# Fitting a minibinder to an LprI-like domain

A lysine on the target stood out in the starting model, where three binder side chains met it in different ways: a phenylalanine lay against it, a serine hydrogen-bonded to it and a glutamate paired with its charge. It belongs to a lysozyme inhibitor LprI-like N-terminal domain-containing protein from Thiotrichaceae.

The target sequence, possibly one domain of that protein: MKKLFLASVLLAFSGVATAGTGLNCTDEDVLSDPNNLDICEAQVNSGLNGAYKQLQDLHKDDKAKIAALKKMQLGWIQMRDAQCDFESRNSAGGGGVAQTAMRCIIRMTMQRDEELQNL

The starting design, a helical minibinder of 65 residues: SNGAYAQLTEEELKLGVKFLISVGNEPGKPMTPEEVEKAKKMLESMSKEQLRAILALAEVELANQ

A model of the two together, with the target as the first chain:
């Protein structure tokens, strides 16, 4: 039984929330509440994972595209975290560095989901 | 952070390693100990958020096999 073996592990890693929570993670009031940030991260990661899967399925017979897609997303993950670390340094004196970085991650992940859906 | 790496289960670590090696290799190619160690070092340097994202990609790759 392997069909869902990693989904629960990913949820345990982030603690709570999956596709069922339904938070509006574009809403500034939602994002201003620190209790919602972990929920939004899990929600937007699930959305991006779905877009990635759709591209994998669409191009499964094109090995060059599949190889490029894997490289593309690995590189994007690294770039996202570096950019969000960079952006969070603007708030170093304010005590919200981790929250600023997480909001950046949530934002960029939703943008990437949309980008992948249009490929 | 290093704390996120330490929280990976054996199965998560194995899956992340396999995914990273697969980015540069042809499907089905045996993993060498050197490739495994390099992939572990890469995962060890990753943040919690990077690890979650990598494992999500690895899940898709596993489902396609």
């Amino acid at each position: 039984m392997k069909k869902l073996f990693l989904a629960s592990v990913l949820l345990a890693f982030s603690g709570v929330a999956t596709a069922g929570t339904g938070l509006n993670c574009t809403d500034e009031d939602v994002l201003s509440d620190p209790n919602n940030l972990d929920i939004c991260e899990a929600q937007v990661n699930s959305g991006l994972n779905g877009a990635y899967k759709q591209l994998q399925d669409l191009h499964k017979d094109d090995k060059a595209k599949i190889a490029a897609l894997k490289k593309m997303q690995l590189g994007w993950i690294q770039m996202r975290d570096a950019q969000c670390d960079f952006e969070s340094r603007n708030s170093a004196g304010g005590g919200g560095v981790a929250q600023t970085a997480m909001r950046c991650i949530i934002r960029m992940t939703m943008q990437r989901d949309e980008e992948l859906q249009n490929l | 952070s290093n704390g996120a790496y330490a929280q990976l289960t054996e199965e998560e670590l194995k899956l992340g390693v396999k995914f990273l090696i697969s980015v540069g290799n042809e499907p089905g190619k045996p993993m060498t100990p050197e490739e495994v160690e390099k992939a572990k070092k890469m995962l060890e340097s990753m943040s919690k958020e990077q690890l979650r994202a990598i494992l999500a990609l690895a899940e898709v790759e596993l489902a396609n096999q």

All structures and outcomes here were computed, and none was checked by experiment. Each step made one or two swaps in the working design, meaning the best binder so far, and was judged against it.

Step 1. Glu49His sent computed binding far down. On the binder's third helix, Glu49 had rested against the target's Met102 and Ile105, close to the like charge of target Glu41. Removing that repulsion looked sensible, but the variant could not be placed reliably on the target, leaving no contacts to explain the loss.

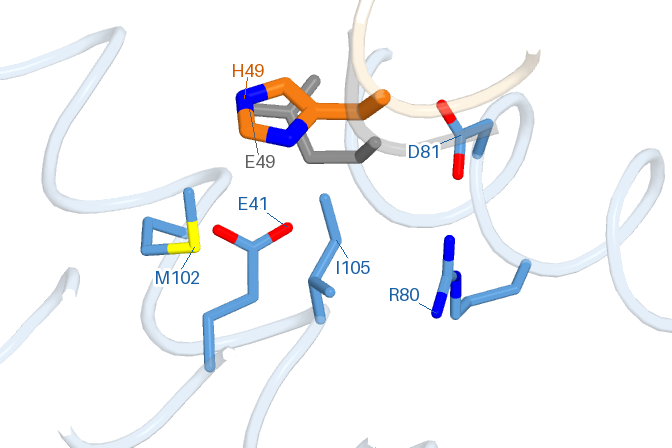
Glu49His overlaid on the earlier pose, with the old side chain in gray, the new one in orange and target Glu41, Met102 and Ile105 in blue. Here and below, any dashes link polar atoms that lie close in one sampled model; the discussion ignores those that don't recur across predictions.

Step 2. Glu12Phe/Asn64Lys was strongly disfavored by the calculation. Glu12, on the binder's first helix, had touched target Val9, while Asn64 had hydrogen-bonded to target Gln56. No trustworthy complex emerged, and the cost could not be divided between the two swaps.

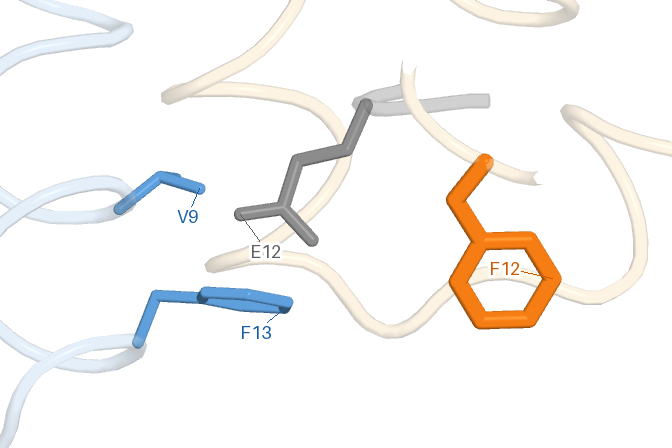
Glu12Phe on the earlier pose, beside target Val9 and Phe13.

Step 3. Glu61Asp was predicted to bind better and became the working design. The glutamate, on the third helix, had leaned on target Lys70 and formed a salt bridge with it. Aspartate, one carbon shorter, kept the bridge and added hydrogen bonds to target Tyr52 and Gln56. The shorter reach apparently put the carboxylate where it could serve all three partners.

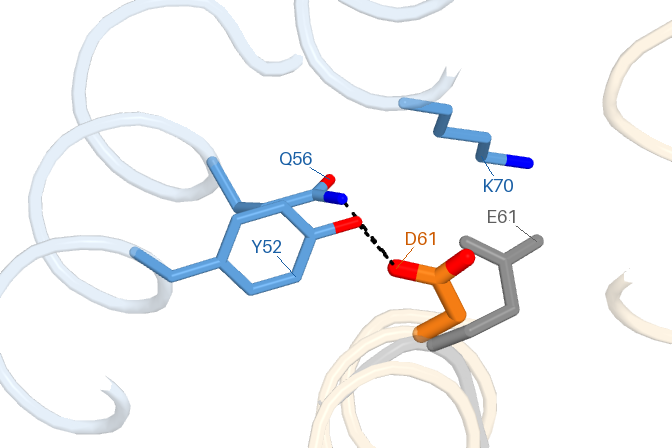
Glu61Asp among target Tyr52, Gln56 and Lys70.

Step 4. Glu44Ala left computed binding about level and was not kept. Neither side chain at this position on the binder's second helix made lasting contact with the target, which fits the lack of an effect.

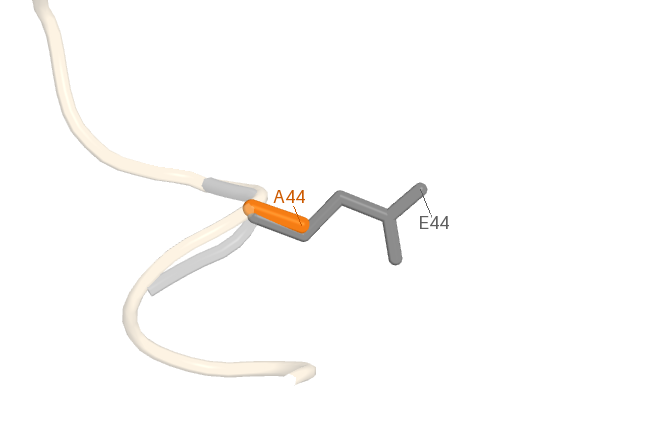
Glu44Ala, with no target residue near enough to draw.

Step 5. Asp61Met had a large negative predicted effect. Methionine has no charge to offer target Lys70 and is a poor hydrogen-bond partner for target Tyr52 and Gln56. Losing that polar network was the likely cause, although the variant gave no dependable pose to inspect.

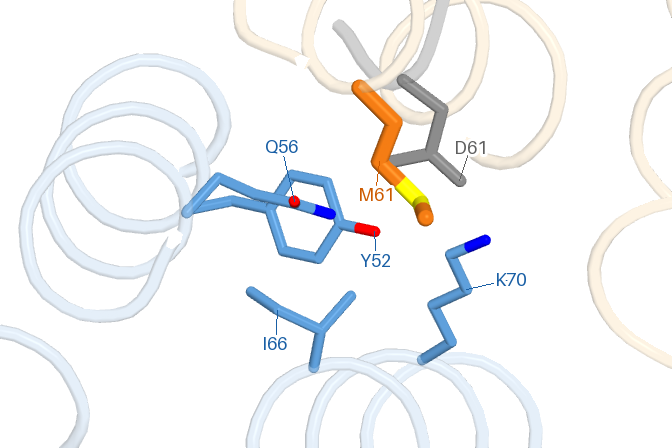
Asp61Met on the earlier pose, with target Tyr52, Gln56, Ile66 and Lys70.

Step 6. Thr9Ile/Asp61Val was expected to be a much weaker binder, and its placement was uncertain. Thr9 sat in a binder loop with no regular target partner, so suspicion fell on the valine. Like methionine, it could not replace the aspartate's salt bridge or hydrogen bonds.

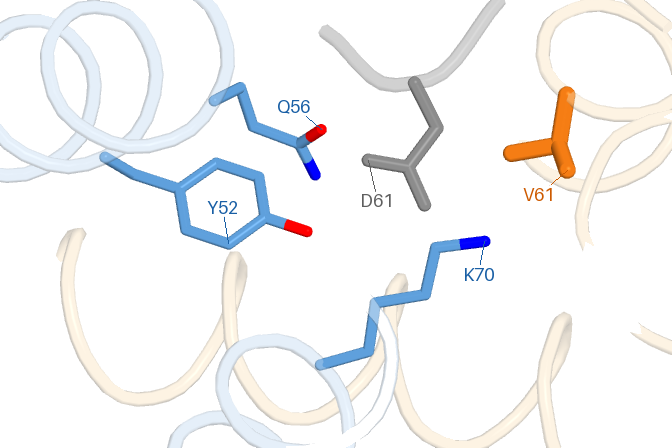
Asp61Val on the earlier pose, facing target Tyr52, Gln56 and Lys70.

Step 7. Glu49His/Gln50Glu raised computed binding, and both swaps were carried forward. Glu49 had been near two target acids, Glu41 and Asp81. Histidine instead hydrogen-bonded to Glu41, made a backbone hydrogen bond with target Arg80 and still lay against target Met102 and Ile105. Binder Glu50 kept the glutamine's packing with target Ile77 and Asp81, despite sharing the latter's charge. The same histidine had fared very badly in step 1, so its value seemed to depend on having Glu50, Asp61 or both in the binder.

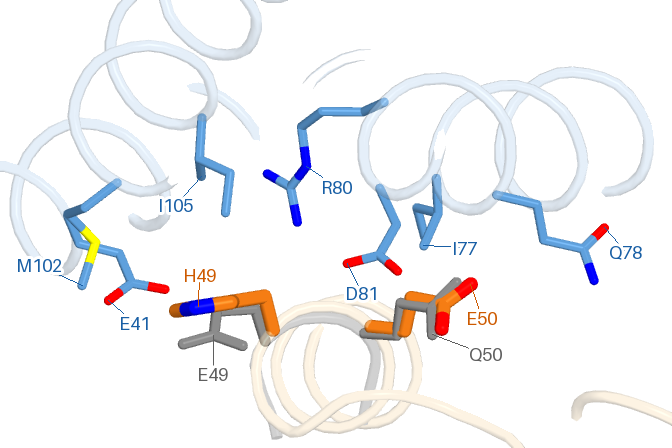
Glu49His/Gln50Glu with target Glu41, Ile77, Arg80, Asp81, Met102 and Ile105.

Step 8. Ser47Tyr/Ala53Trp was predicted to bind far worse. Ser47, in a binder loop, had hydrogen-bonded to target Asp81, and Ala53 had sat against target Ile77. Two large rings may have overfilled spaces suited to smaller side chains, but the model settled on no convincing arrangement.

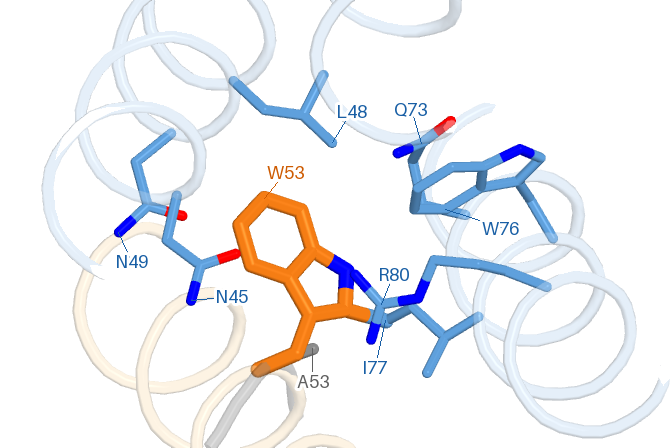
Ala53Trp amid target Asn45, Asn49, Trp76, Ile77 and Arg80.

Step 9. With His49Ser/Ile54Val, computed binding went down. Serine kept the backbone hydrogen bond with target Arg80 and found another bond to target Asp81, but gave up the histidine's contacts with target Glu41, Met102 and Ile105. Valine still touched target Ile77, as isoleucine had. That pointed toward the serine, though neither swap was tested alone.

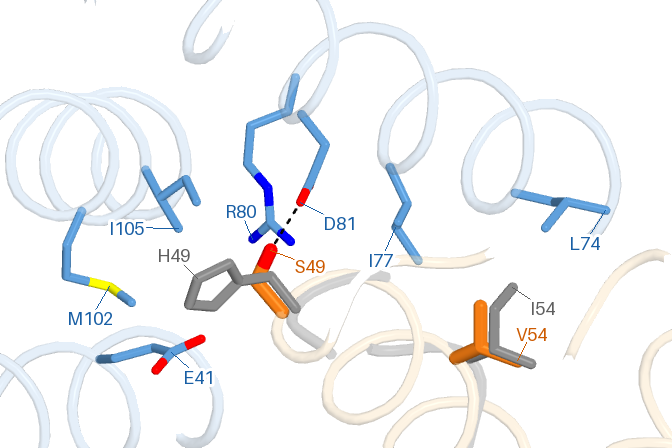
His49Ser/Ile54Val with target Glu41, Ile77, Arg80, Asp81, Met102 and Ile105.

Step 10. Glu50Val was disfavored by the calculation. Valine preserved the packing against target Ile77 and Asp81 and removed a charge conflict. However, binder His49 lost its backbone bond with target Arg80, and binder Ile54 traded target Ile77 for Leu74. These shifts in the neighbors may have outweighed the local relief.

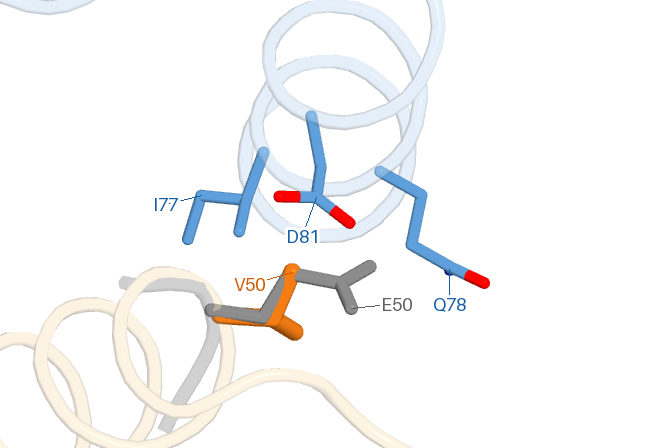
Glu50Val next to target Ile77, Gln78 and Asp81.

Step 11. Val23Trp/Ile54Asn brought computed binding down sharply, with no reliable docking. Val23, in a binder loop, had nestled against target Lys71 and Leu74, and Ile54 against target Ile77. Either the added bulk or a polar amide on this largely hydrophobic patch could have been responsible.

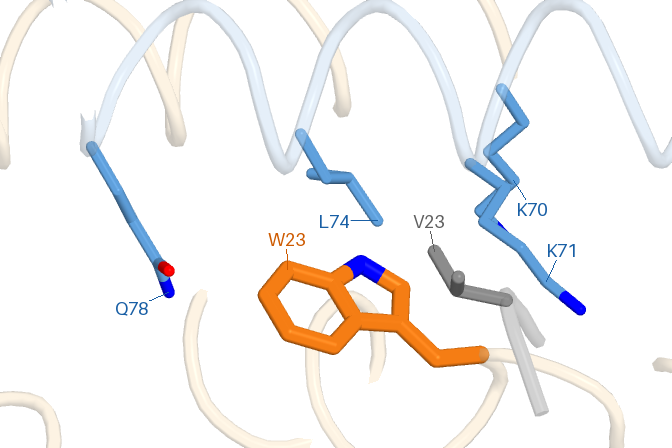
Val23Trp near target Lys70, Lys71, Leu74 and Gln78.

Step 12. Phe19Met was expected to be a far weaker binder. The ring on the first helix had lain against target Lys70, and methionine reached both Lys70 and target Leu74. Binder Val23 also gained contact with Lys70, and binder Ile54 and Leu57 with Leu74. These added contacts did not explain the drop. Perhaps the rigid ring supported the interface in a way a flexible chain could not.

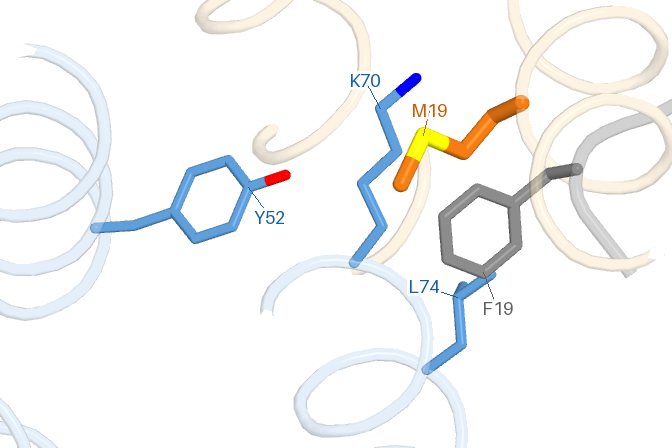
Phe19Met with target Tyr52, Lys70 and Leu74.

Step 13. For Phe19Tyr/Leu57Ile, the predicted effect was negative. Tyrosine exchanged the phenylalanine's packing on target Lys70 for a hydrogen bond to that residue's backbone. Isoleucine met the same target residues as leucine: Tyr52, Gln73 and Ile77. The visible change was thus at binder position 19, suggesting that the new bond was a poor trade.

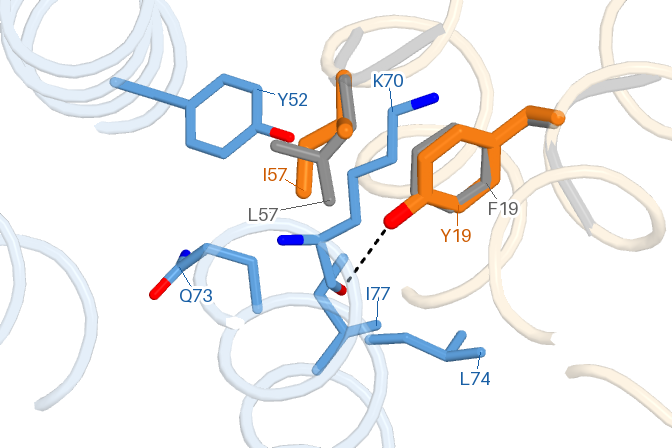
Phe19Tyr/Leu57Ile, the old binder overlaid on the new pose, with target Tyr52, Lys70, Gln73 and Ile77.

Step 14. Ala56Tyr/Leu57Ile was predicted to bind about as well as the working design, which stayed in place. Ala56 had only grazed target Asn49, whereas tyrosine lay across target Asn45 and Asn49. Binder Ile57 held on to target Tyr52 and Gln73 but lost Ile77. A gain and a loss may have canceled, or both may have mattered little.

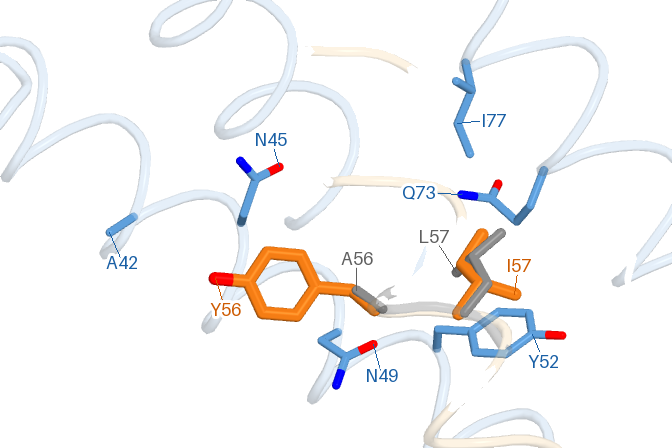
Ala56Tyr/Leu57Ile with target Asn45, Asn49, Tyr52, Gln73 and Ile77.

Step 15. Ser22Tyr/Leu57Trp lowered computed binding. Tyrosine kept the serine's hydrogen bond to target Lys70 and added packing, while tryptophan extended the leucine's contacts to target Lys70 and Leu74. Other contacts appeared too, including a salt bridge from binder Arg52 to target Asp38. Yet binder Phe19, Val23 and Val60 came away from target Lys70, Lys71 and Tyr52, respectively, so the larger rings may have displaced more useful packing.

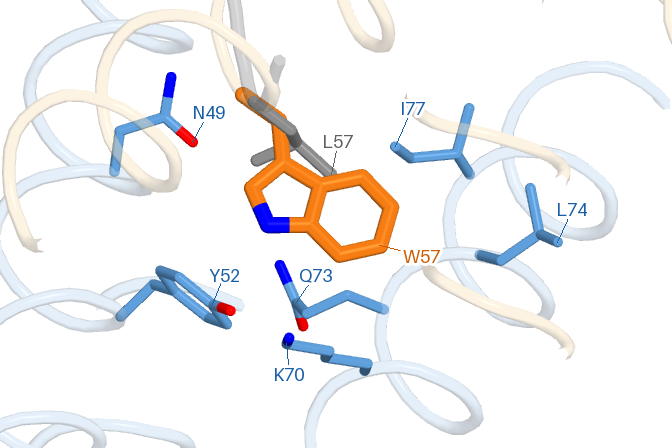
Leu57Trp, the old binder overlaid on the new pose, with target Tyr52, Lys70, Gln73, Leu74 and Ile77.

Step 16. Leu20Tyr/Glu50Ser was predicted to bind worse. Tyrosine, on the first helix, touched target Leu74 as leucine had. Serine only brushed target Ile77, Arg80 and Asp81, where glutamate had packed against Ile77 and Asp81. That thinner coverage, or the tyrosine's bulk, may have cost more than was gained elsewhere, such as binder Ile54 reaching Leu74.

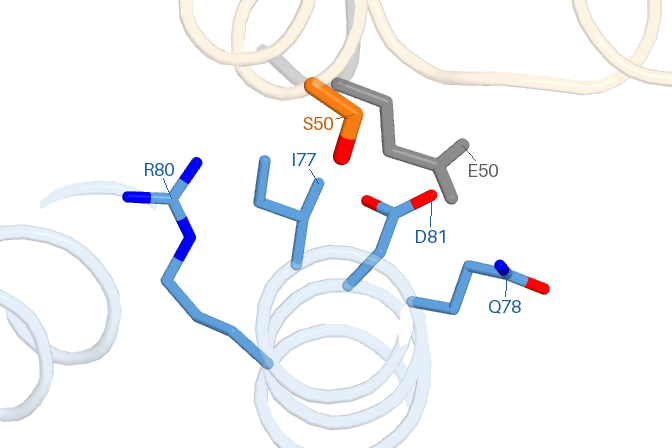
Glu50Ser opposite target Ile77, Gln78, Arg80 and Asp81.

Step 17. Ala53Asn/Ala56Leu was favored by the calculation and entered the working design. Asparagine retained the alanine's contact with target Ile77 and added hydrogen bonds to target Asn45 and Arg80, a role suited to an amide that can both donate and accept. Leu56 packed against Asn45 and made a backbone hydrogen bond with target Asn49, which alanine had hardly reached. Both swaps added contacts, so neither could take sole credit.

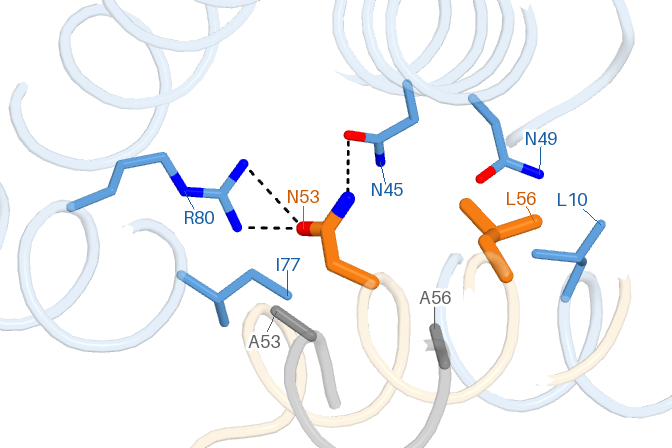
Ala53Asn/Ala56Leu with target Asn45, Asn49, Ile77 and Arg80.

Step 18. Glu50Gln/Leu56Asp made no clear difference to computed binding and was set aside. Glutamine kept the packing on target Ile77 and Asp81 without the charge conflict. Aspartate left target Asn45 but touched and hydrogen-bonded to target Asn49. Any benefit may have been offset elsewhere, as binder Arg52 lost its salt bridge to target Glu41, and binder Ile54 and Leu57 parted from Ile77.

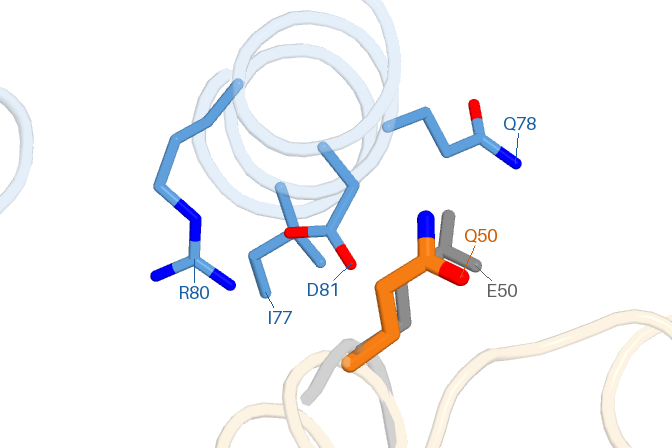
Glu50Gln beside target Ile77, Gln78, Arg80 and Asp81.

Step 19. Leu15Phe/Leu55Lys had a negative predicted effect. Leu15 had scarcely met target Leu6, and Leu55 and both replacements lacked any consistent target contact. Binder Ile54 lost target Ile77 and binder Glu59 lost Leu6, so the harm may have been indirect, through a shift in how the helices sat.

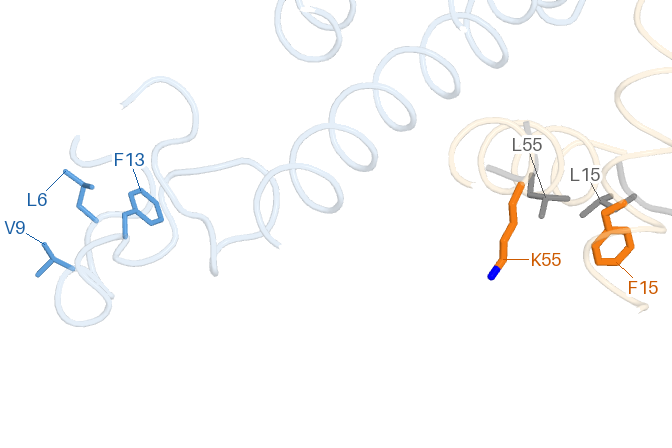
Leu15Phe/Leu55Lys with target Leu6, Val9 and Phe13.

The best design overall came from step 17 and carried Glu49His/Gln50Glu/Ala53Asn/Ala56Leu/Glu61Asp. It was predicted to bind far better than the start, and its interface was modelled with confidence.

The final sequence: SNGAYAQLTEEELKLGVKFLISVGNEPGKPMTPEEVEKAKKMLESMSKHELRNILLLAEVDLANQ

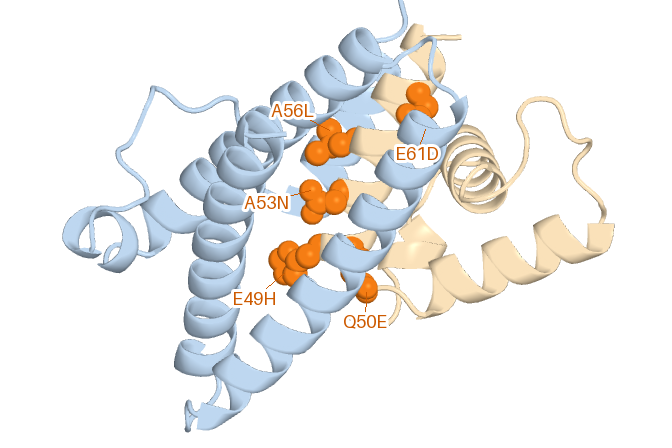
The whole final complex, with the target in pale blue, the binder in pale orange and the side chains that differ from the start as orange spheres.

For this target, the predictions favored a third helix that combined well-placed polar groups with moderate hydrophobic packing. The clearest preference was for aspartate at binder position 61, joining target Tyr52, Gln56 and Lys70. Binder Asn53 and Leu56 were favored as a pair against target Asn45, Asn49 and Arg80. So were binder His49, spanning target Glu41, Met102 and Ile105, and binder Glu50, covering target Ile77 and Asp81. Reach seemed to matter more than charge at position 50, since a variant with glutamine held level while those with valine or serine fell.

Around that polar network, the predictions favored keeping binder Phe19 on target Lys70, binder Leu20 and Val23 on target Leu74, and binder Ile54 and Leu57 on target Ile77. They disfavored hydrophobic replacements for binder Asp61, methionine at position 19, and His49 alone in the starting design. Variants with large aromatics at binder positions 12, 15, 20, 22, 23, 47, 53 or 57 also lost ground, though each carried two swaps. Extra contact alone was a poor guide: the favored swaps added hydrogen bonds while staying with the target partners they already had.